The target is the PH domain of 3-phosphoinositide-dependent protein kinase 1 from Arabidopsis thaliana.

Target sequence: FDSRWQQFLEPGESVLMISAVKKLQKITSKKVQLILTNKPKLIYVDPSKLVVKGNIIWSDNSNDLNVVVTSPSHFKICTPKKVLSFEDAKQRASVWKKAIETLQNR

Starting nanobody binder, numbered sequentially along the chain: QVQLVESGGGLVQAGGSLRLSCAASGFTSSIIEMGWYRQAPGKQRELVAAIFLNGFPVYADFVEGRFTISRGNAKNTVYLQMNSLSVEDTAVYYCATELMTRSGGDYLYWGQGTQVTVSS

Co-folded model of the target and the binder:
Amino acid sequence: FDSRWQQFLEPGESVLMISAVKKLQKITSKKVQLILTNKPKLIYVDPSKLVVKGNIIWSDNSNDLNVVVTSPSHFKICTPKKVLSFEDAKQRASVWKKAIETLQNR
Amino acid sequence: QVQLVESGGGLVQAGGSLRLSCAASGFTSSIIEMGWYRQAPGKQRELVAAIFLNGFPVYADFVEGRFTISRGNAKNTVYLQMNSLSVEDTAVYYCATELMTRSGGDYLYWGQGTQVTVSS
């Protein structure tokens, strides 16, 4: 496991899923490293600057986060406060959905 | 050259079991995910199961506890134990793997697939 990502974790926290994706904005996109941890926590990081661009932390069994797959490569993470849109060019949108749901449902 | 070799497919009667194996070779960076996908004729390729860092597994809803994904001791091999098979599980099953790259970009590699056919 690449130690670059350890700086974003708390003691005892481990990475469950990590992949490069695009974070979609209205007319642009940014390459980010999307990281799912066992807290649970989802963070997206600028991989060149190693700076956290944002995070979502939720409790186990919470229904305040919903993942919507819109195509094989596109998914959204919807919370009461915001909607984040991502493209995984490897066509793994459903994998992200299932990974996050697995942590929600235990 | 990264290569994925699937094995274990074949013809099986409904209610039966199969164990699929996939071995990865030729990689120079860390494997961060291995998984199984399937495609039936006229349908889109769909996730069956994937296993990530620390052995974290995910399963499609249709698996309903019938299949188990696991990694081999060398961590470059993945297995899919399929139990209680039905005709609806008939498909080509593909192994896929994702490698960590220095730039933070990842490549997803696919095997050639192995046919699973379930007869009534």

All structures here are computed, and every outcome is a prediction about the binding interface, not a measurement.

Problem. What happens when the binder's CDR1 takes the edit I32V?

Solution. The calculation disfavors it. Ile32 rests against the target's Ile18, whereas valine, one carbon shorter, keeps no steady contact. The binder's Met100 also loses Ile18, suggesting that this small hydrophobic cluster loosens as a unit.

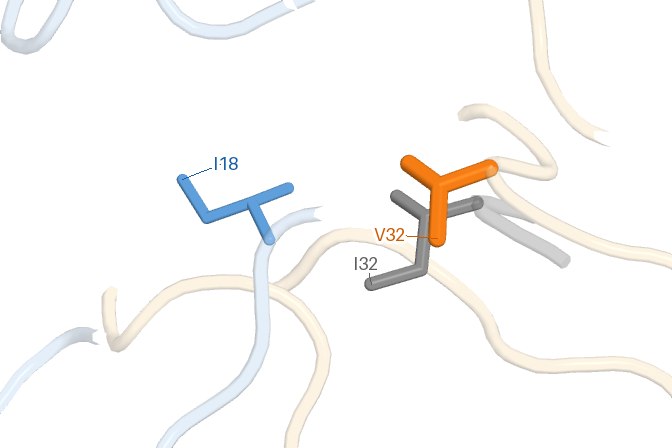
I32V beside the target's Ile18, with the old side chain gray, the new one orange and the target's residue blue. Only one of the repeated predictions is pictured each time, with dashes for its possible hydrogen bonds; the text follows the consensus of the predictions, so the two can differ.

Problem. How does F52R, in CDR2, compare with the starting design?

Solution. It is strongly disfavored. Phe52 lies against the target's Met17 and Val95, and with arginine the binder cannot be placed reliably. Burying a charge against these nonpolar side chains is probably costly.

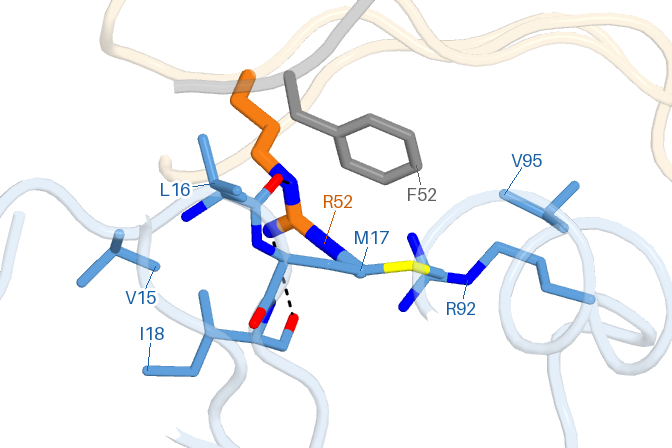
F52R among target residues including Met17, Arg92 and Val95.

Problem. What about L53H in CDR2 together with G105E in CDR3?

Solution. The calculation strongly disfavors the pair. Leu53 covers the target's Phe1 and Val15, while Gly105 only grazes its Ala20 and Lys31. The candidate has no dependable pose. A polar ring may suit the hydrophobic patch poorly, or glutamate may strain the loop, but the effects cannot be separated.

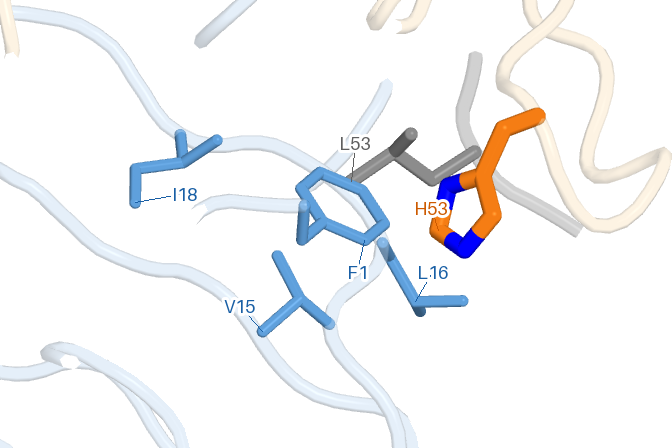
L53H near the target's Phe1, Val15, Leu16 and Ile18.

Problem. Suppose CDR3 takes both E98F and M100R. What follows?

Solution. This candidate is disfavored, and its placement is uncertain. Glu98 hydrogen-bonds to the target's Ser19, leans on its Lys90 and forms a salt bridge with its Arg92, while Met100 meets the target's Ile18. Phenylalanine cannot supply those polar bonds, and arginine brings charge to a nonpolar contact, so either edit could be responsible.

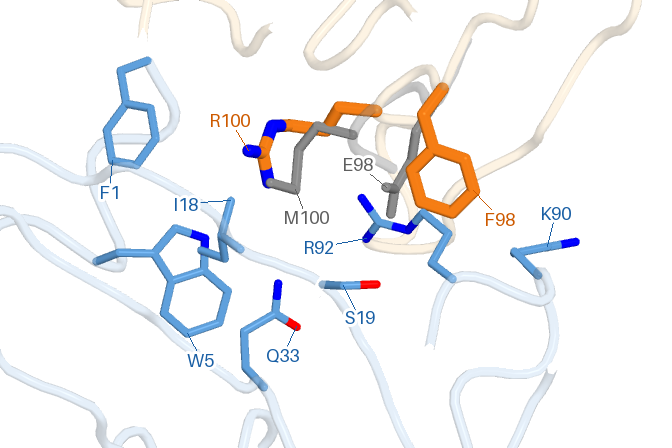
E98F and M100R with target residues including Ile18, Ser19, Lys90 and Arg92.

Problem. How do L53Y in CDR2 and L108I in CDR3 fare together?

Solution. They are disfavored by the calculation. Tyr53 keeps leucine's contact with the target's Phe1 but loses Val15, and Ile108 keeps the target's Lys90 but loses Arg92. Both new shapes seem to fit less fully, though neither is tested alone.

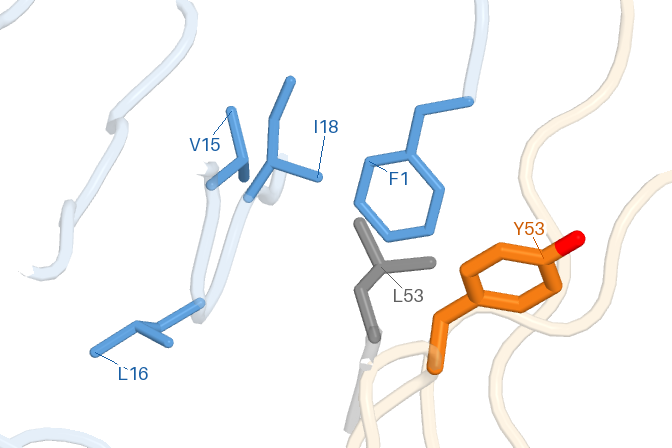
L53Y beside the target's Phe1, Val15, Leu16 and Ile18.

Problem. What comes of pairing V58Y in CDR2 with T101E in CDR3?

Solution. The pair is strongly disfavored, leaving the start as the running best. Val58 sits against Lys98 and Ala99 on a target helix, and Thr101 just brushes the target's Arg4. No reliable arrangement emerges for the candidate. Tyrosine may be too bulky beside the helix, although the added charge could also matter.

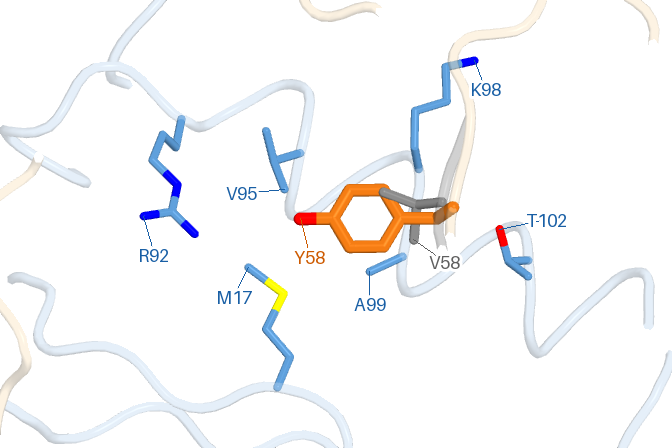
V58Y laid onto the earlier design's pose, near the target's Val95, Lys98 and Ala99.

Problem. What does F52L do in CDR2?

Solution. It is strongly favored and becomes the running best. Leu52 touches the target's Met17 and Val95, just as phenylalanine does. Nearby, the binder's Leu47 gains the target's Ser94, and its Leu53 gains the target's Leu16. CDR3 meanwhile gives up Glu98's hydrogen bond to target Ser19, Met100's contact with target Ile18 and Arg102's backbone hydrogen bond to target Arg4. Plausibly, a smaller side chain that is still hydrophobic lets the surrounding residues settle closer, outweighing those losses.

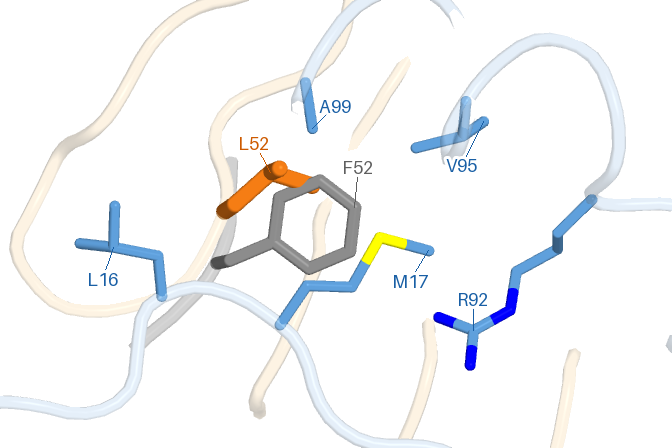
F52L among the target's Leu16, Met17, Arg92, Val95 and Ala99.

Problem. With Leu52 carried forward, how does L52N compare?

Solution. The calculation strongly disfavors it. Leucine's contacts with the target's Met17 and Val95 give way to an uncertain pose. Asparagine is similar in size but polar, so this result, like that for arginine, points to a need for nonpolar chemistry.

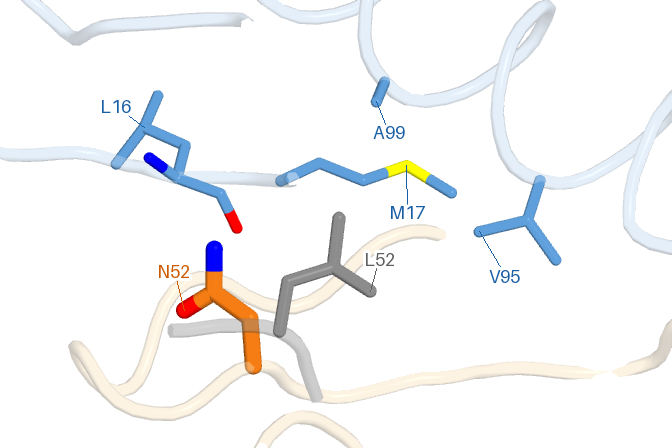
L52N laid onto the earlier design's pose, by the target's Leu16, Met17, Val95 and Ala99.

Problem. What is the effect of adding a hydroxyl in CDR2 through F56Y?

Solution. The edit is disfavored. Tyr56 keeps phenylalanine's contacts with the target's Leu16, Ala99, Thr102 and Leu103, and adds hydrogen bonds to the backbone of Ala99 and Leu103. The contacts do not explain the outcome, though stripping water from the hydroxyl may cost more than those bonds return.

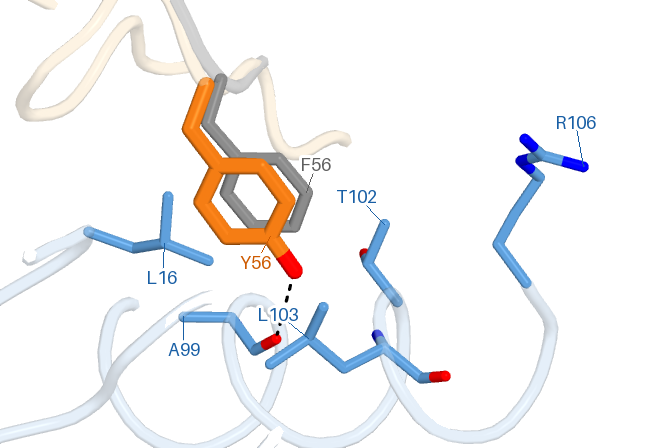
F56Y with target residues including Leu16, Ala99, Thr102 and Leu103.

Problem. Where does S103Y, in CDR3, stand against the running best?

Solution. It is disfavored by the calculation. Neither serine nor tyrosine holds a lasting contact with the target here, so the interface offers no clear reason.

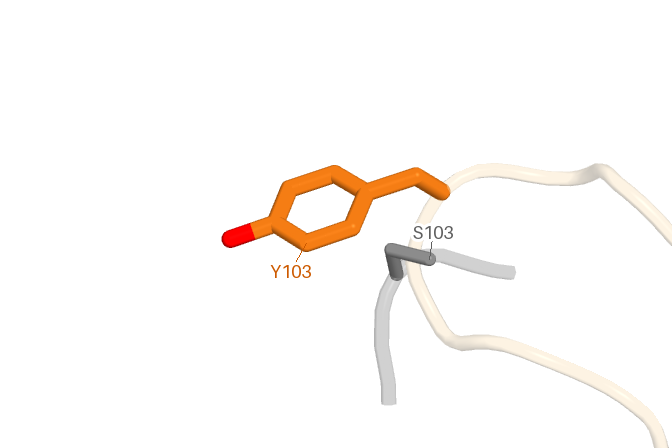
S103Y, with no target residue close enough to be drawn.

Problem. What if N54Q lengthens a CDR2 side chain by one carbon?

Solution. The calculation favors it, and Gln54 joins Leu52 in the running best. Asn54 hydrogen-bonds to the backbone of the target's Val15, whereas glutamine lies against the target's Ser14 and Leu16. The longer reach appears to offer a fit worth more than the lost bond.

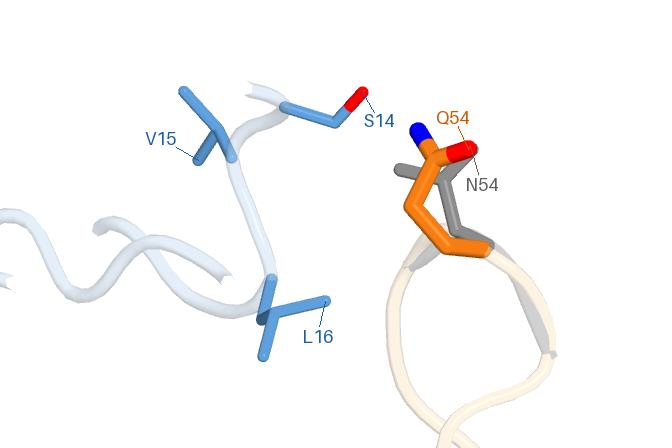
N54Q alongside the target's Ser14, Val15 and Leu16.

Problem. How does a candidate with I32W in CDR1 and L52V in CDR2 fare?

Solution. It is strongly disfavored. Ile32 now only skims the target's Ile18, while tryptophan engages both Ile18 and Phe1. Val52 retains leucine's contact with the target's Met17. In CDR3, Glu98 gains a salt bridge to target Lys90, but Asp106 loses its hydrogen bond to target Ser19 and its salt bridge to target Arg92. The large ring may displace the binder, or valine may underfill its site; neither edit can be singled out.

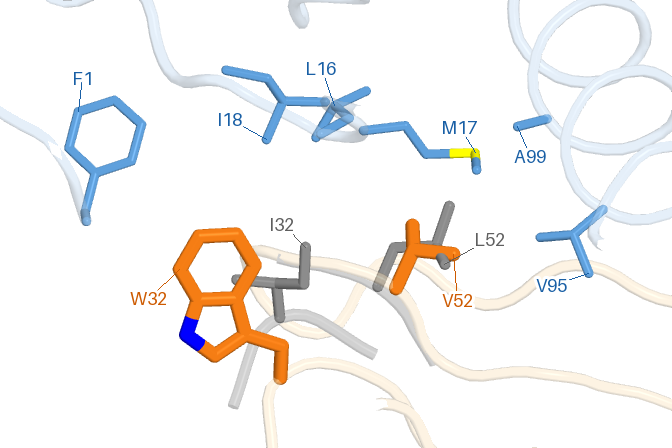
L52V and I32W with target residues including Phe1, Met17, Ile18 and Val95.

Problem. What does Y107P do to the design, placing a proline in CDR3?

Solution. The calculation is essentially indifferent, and the edit is not kept. Tyr107 has only a glancing contact with the target's Lys90, and proline has none that persists. The binder's Leu108 gains target Arg92, while its Asp106 loses a hydrogen bond to target Ser19 and its packing and salt bridge with target Lys90. These changes may roughly cancel.

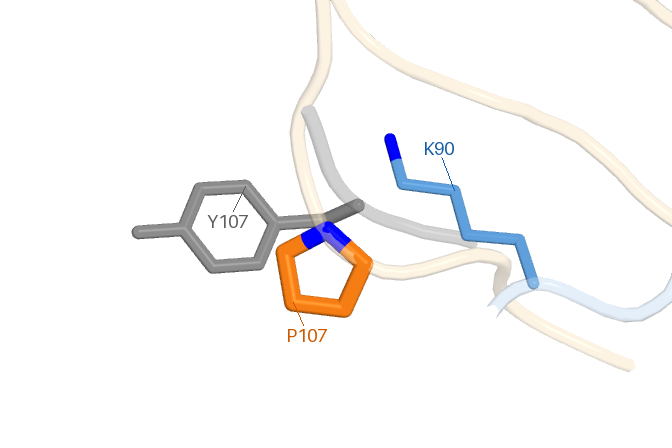
Y107P near the target's Lys90.

Problem. How is a negative charge in CDR3, from S103D, received?

Solution. It is neither favored nor disfavored, so serine stays. Ser103 lightly brushes the target's Arg4, and aspartate does little more at its Asp2 and Arg4. No salt bridge forms, which may be why the charge adds nothing.

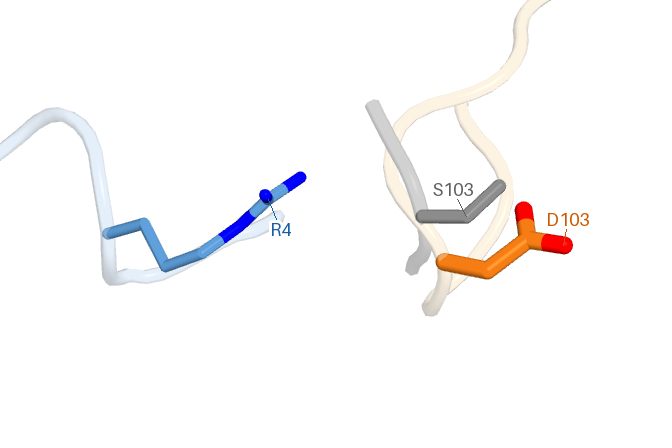
S103D near the target's Arg4.

Problem. What results from making R102M and L108K together in CDR3?

Solution. The pair is favored, and both edits enter the running best. Arg102 scarcely reaches the target's Asp2, whereas Met102 makes a backbone hydrogen bond to its Arg4. Lys108 preserves leucine's contact with the target's Lys90 and adds hydrogen bonds to the backbone of Lys90 and Gln91, as suits a long carbon chain with a polar tip. Elsewhere, the binder's Glu33 gains target Val95, and its Asp106 comes near the like-charged target Asp88. The new hydrogen bonds probably help, but the credit belongs to the pair.

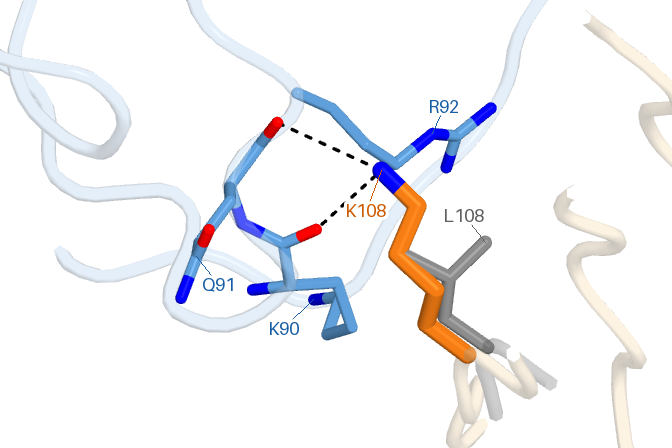
L108K beside the target's Lys90, Gln91 and Arg92.

Problem. How does F56P, in CDR2, compare with this running best?

Solution. It is strongly disfavored by the calculation. Phe56 spans the target's Leu16, Ala99, Thr102 and Leu103, but proline keeps only Leu16, and the binder sits differently. The aromatic ring likely serves as an anchor between strand and helix, and proline may also distort the loop.

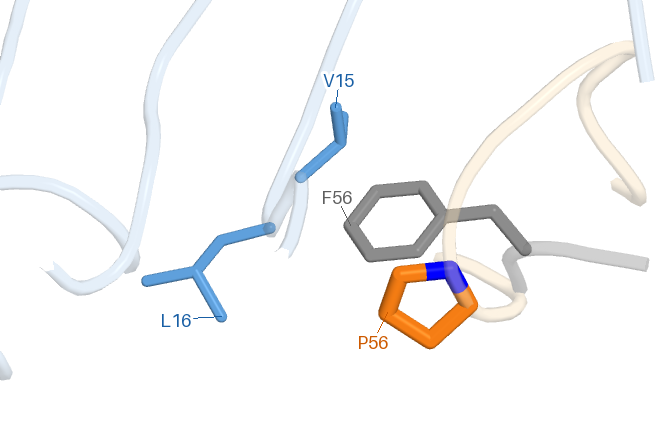
F56P near the target's Val15 and Leu16, with the old binder laid onto the new pose.

The best design overall carries F52L, N54Q, R102M and L108K. The calculation strongly favors it over the start and predicts its interface with confidence.

Final sequence: QVQLVESGGGLVQAGGSLRLSCAASGFTSSIIEMGWYRQAPGKQRELVAAILLQGFPVYADFVEGRFTISRGNAKNTVYLQMNSLSVEDTAVYYCATELMTMSGGDYKYWGQGTQVTVSS

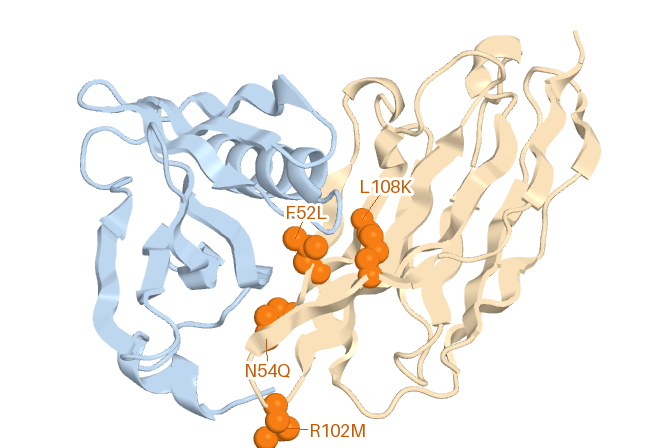
The whole final complex, with the target pale blue, the binder pale orange and the side chains that differ from the start as orange spheres.

Against this target, the predictions favor a largely hydrophobic CDR2 covering the strand around Leu16 and Met17 and the helix face from Val95 to Leu103. On the binder, that means leucine in preference to phenylalanine at 52, supported by Leu53, an unadorned aromatic ring at Phe56 and a compact Val58, with Gln54 reaching along the edge and framework Leu47 meeting the helix.

Around this core, the favored design answers the target's basic residues with acids. The binder's Glu33, Glu98 and Asp106 pair with target Arg92, Asp106 also pairs with target Lys90, and the binder's Asp61 meets target Lys98. The binder's Met102 and Lys108, favored together, add hydrogen bonds involving backbone, while the edits tried at its positions 103 and 107 bring no gain.

The predictions argue against charge or polarity at binder position 52, tyrosine or proline at 56, and shortening Ile32. More tentatively, since the evidence comes from paired edits, they discourage bulky rings at 32 and 58, valine at 52, and replacing Leu53 or Glu98.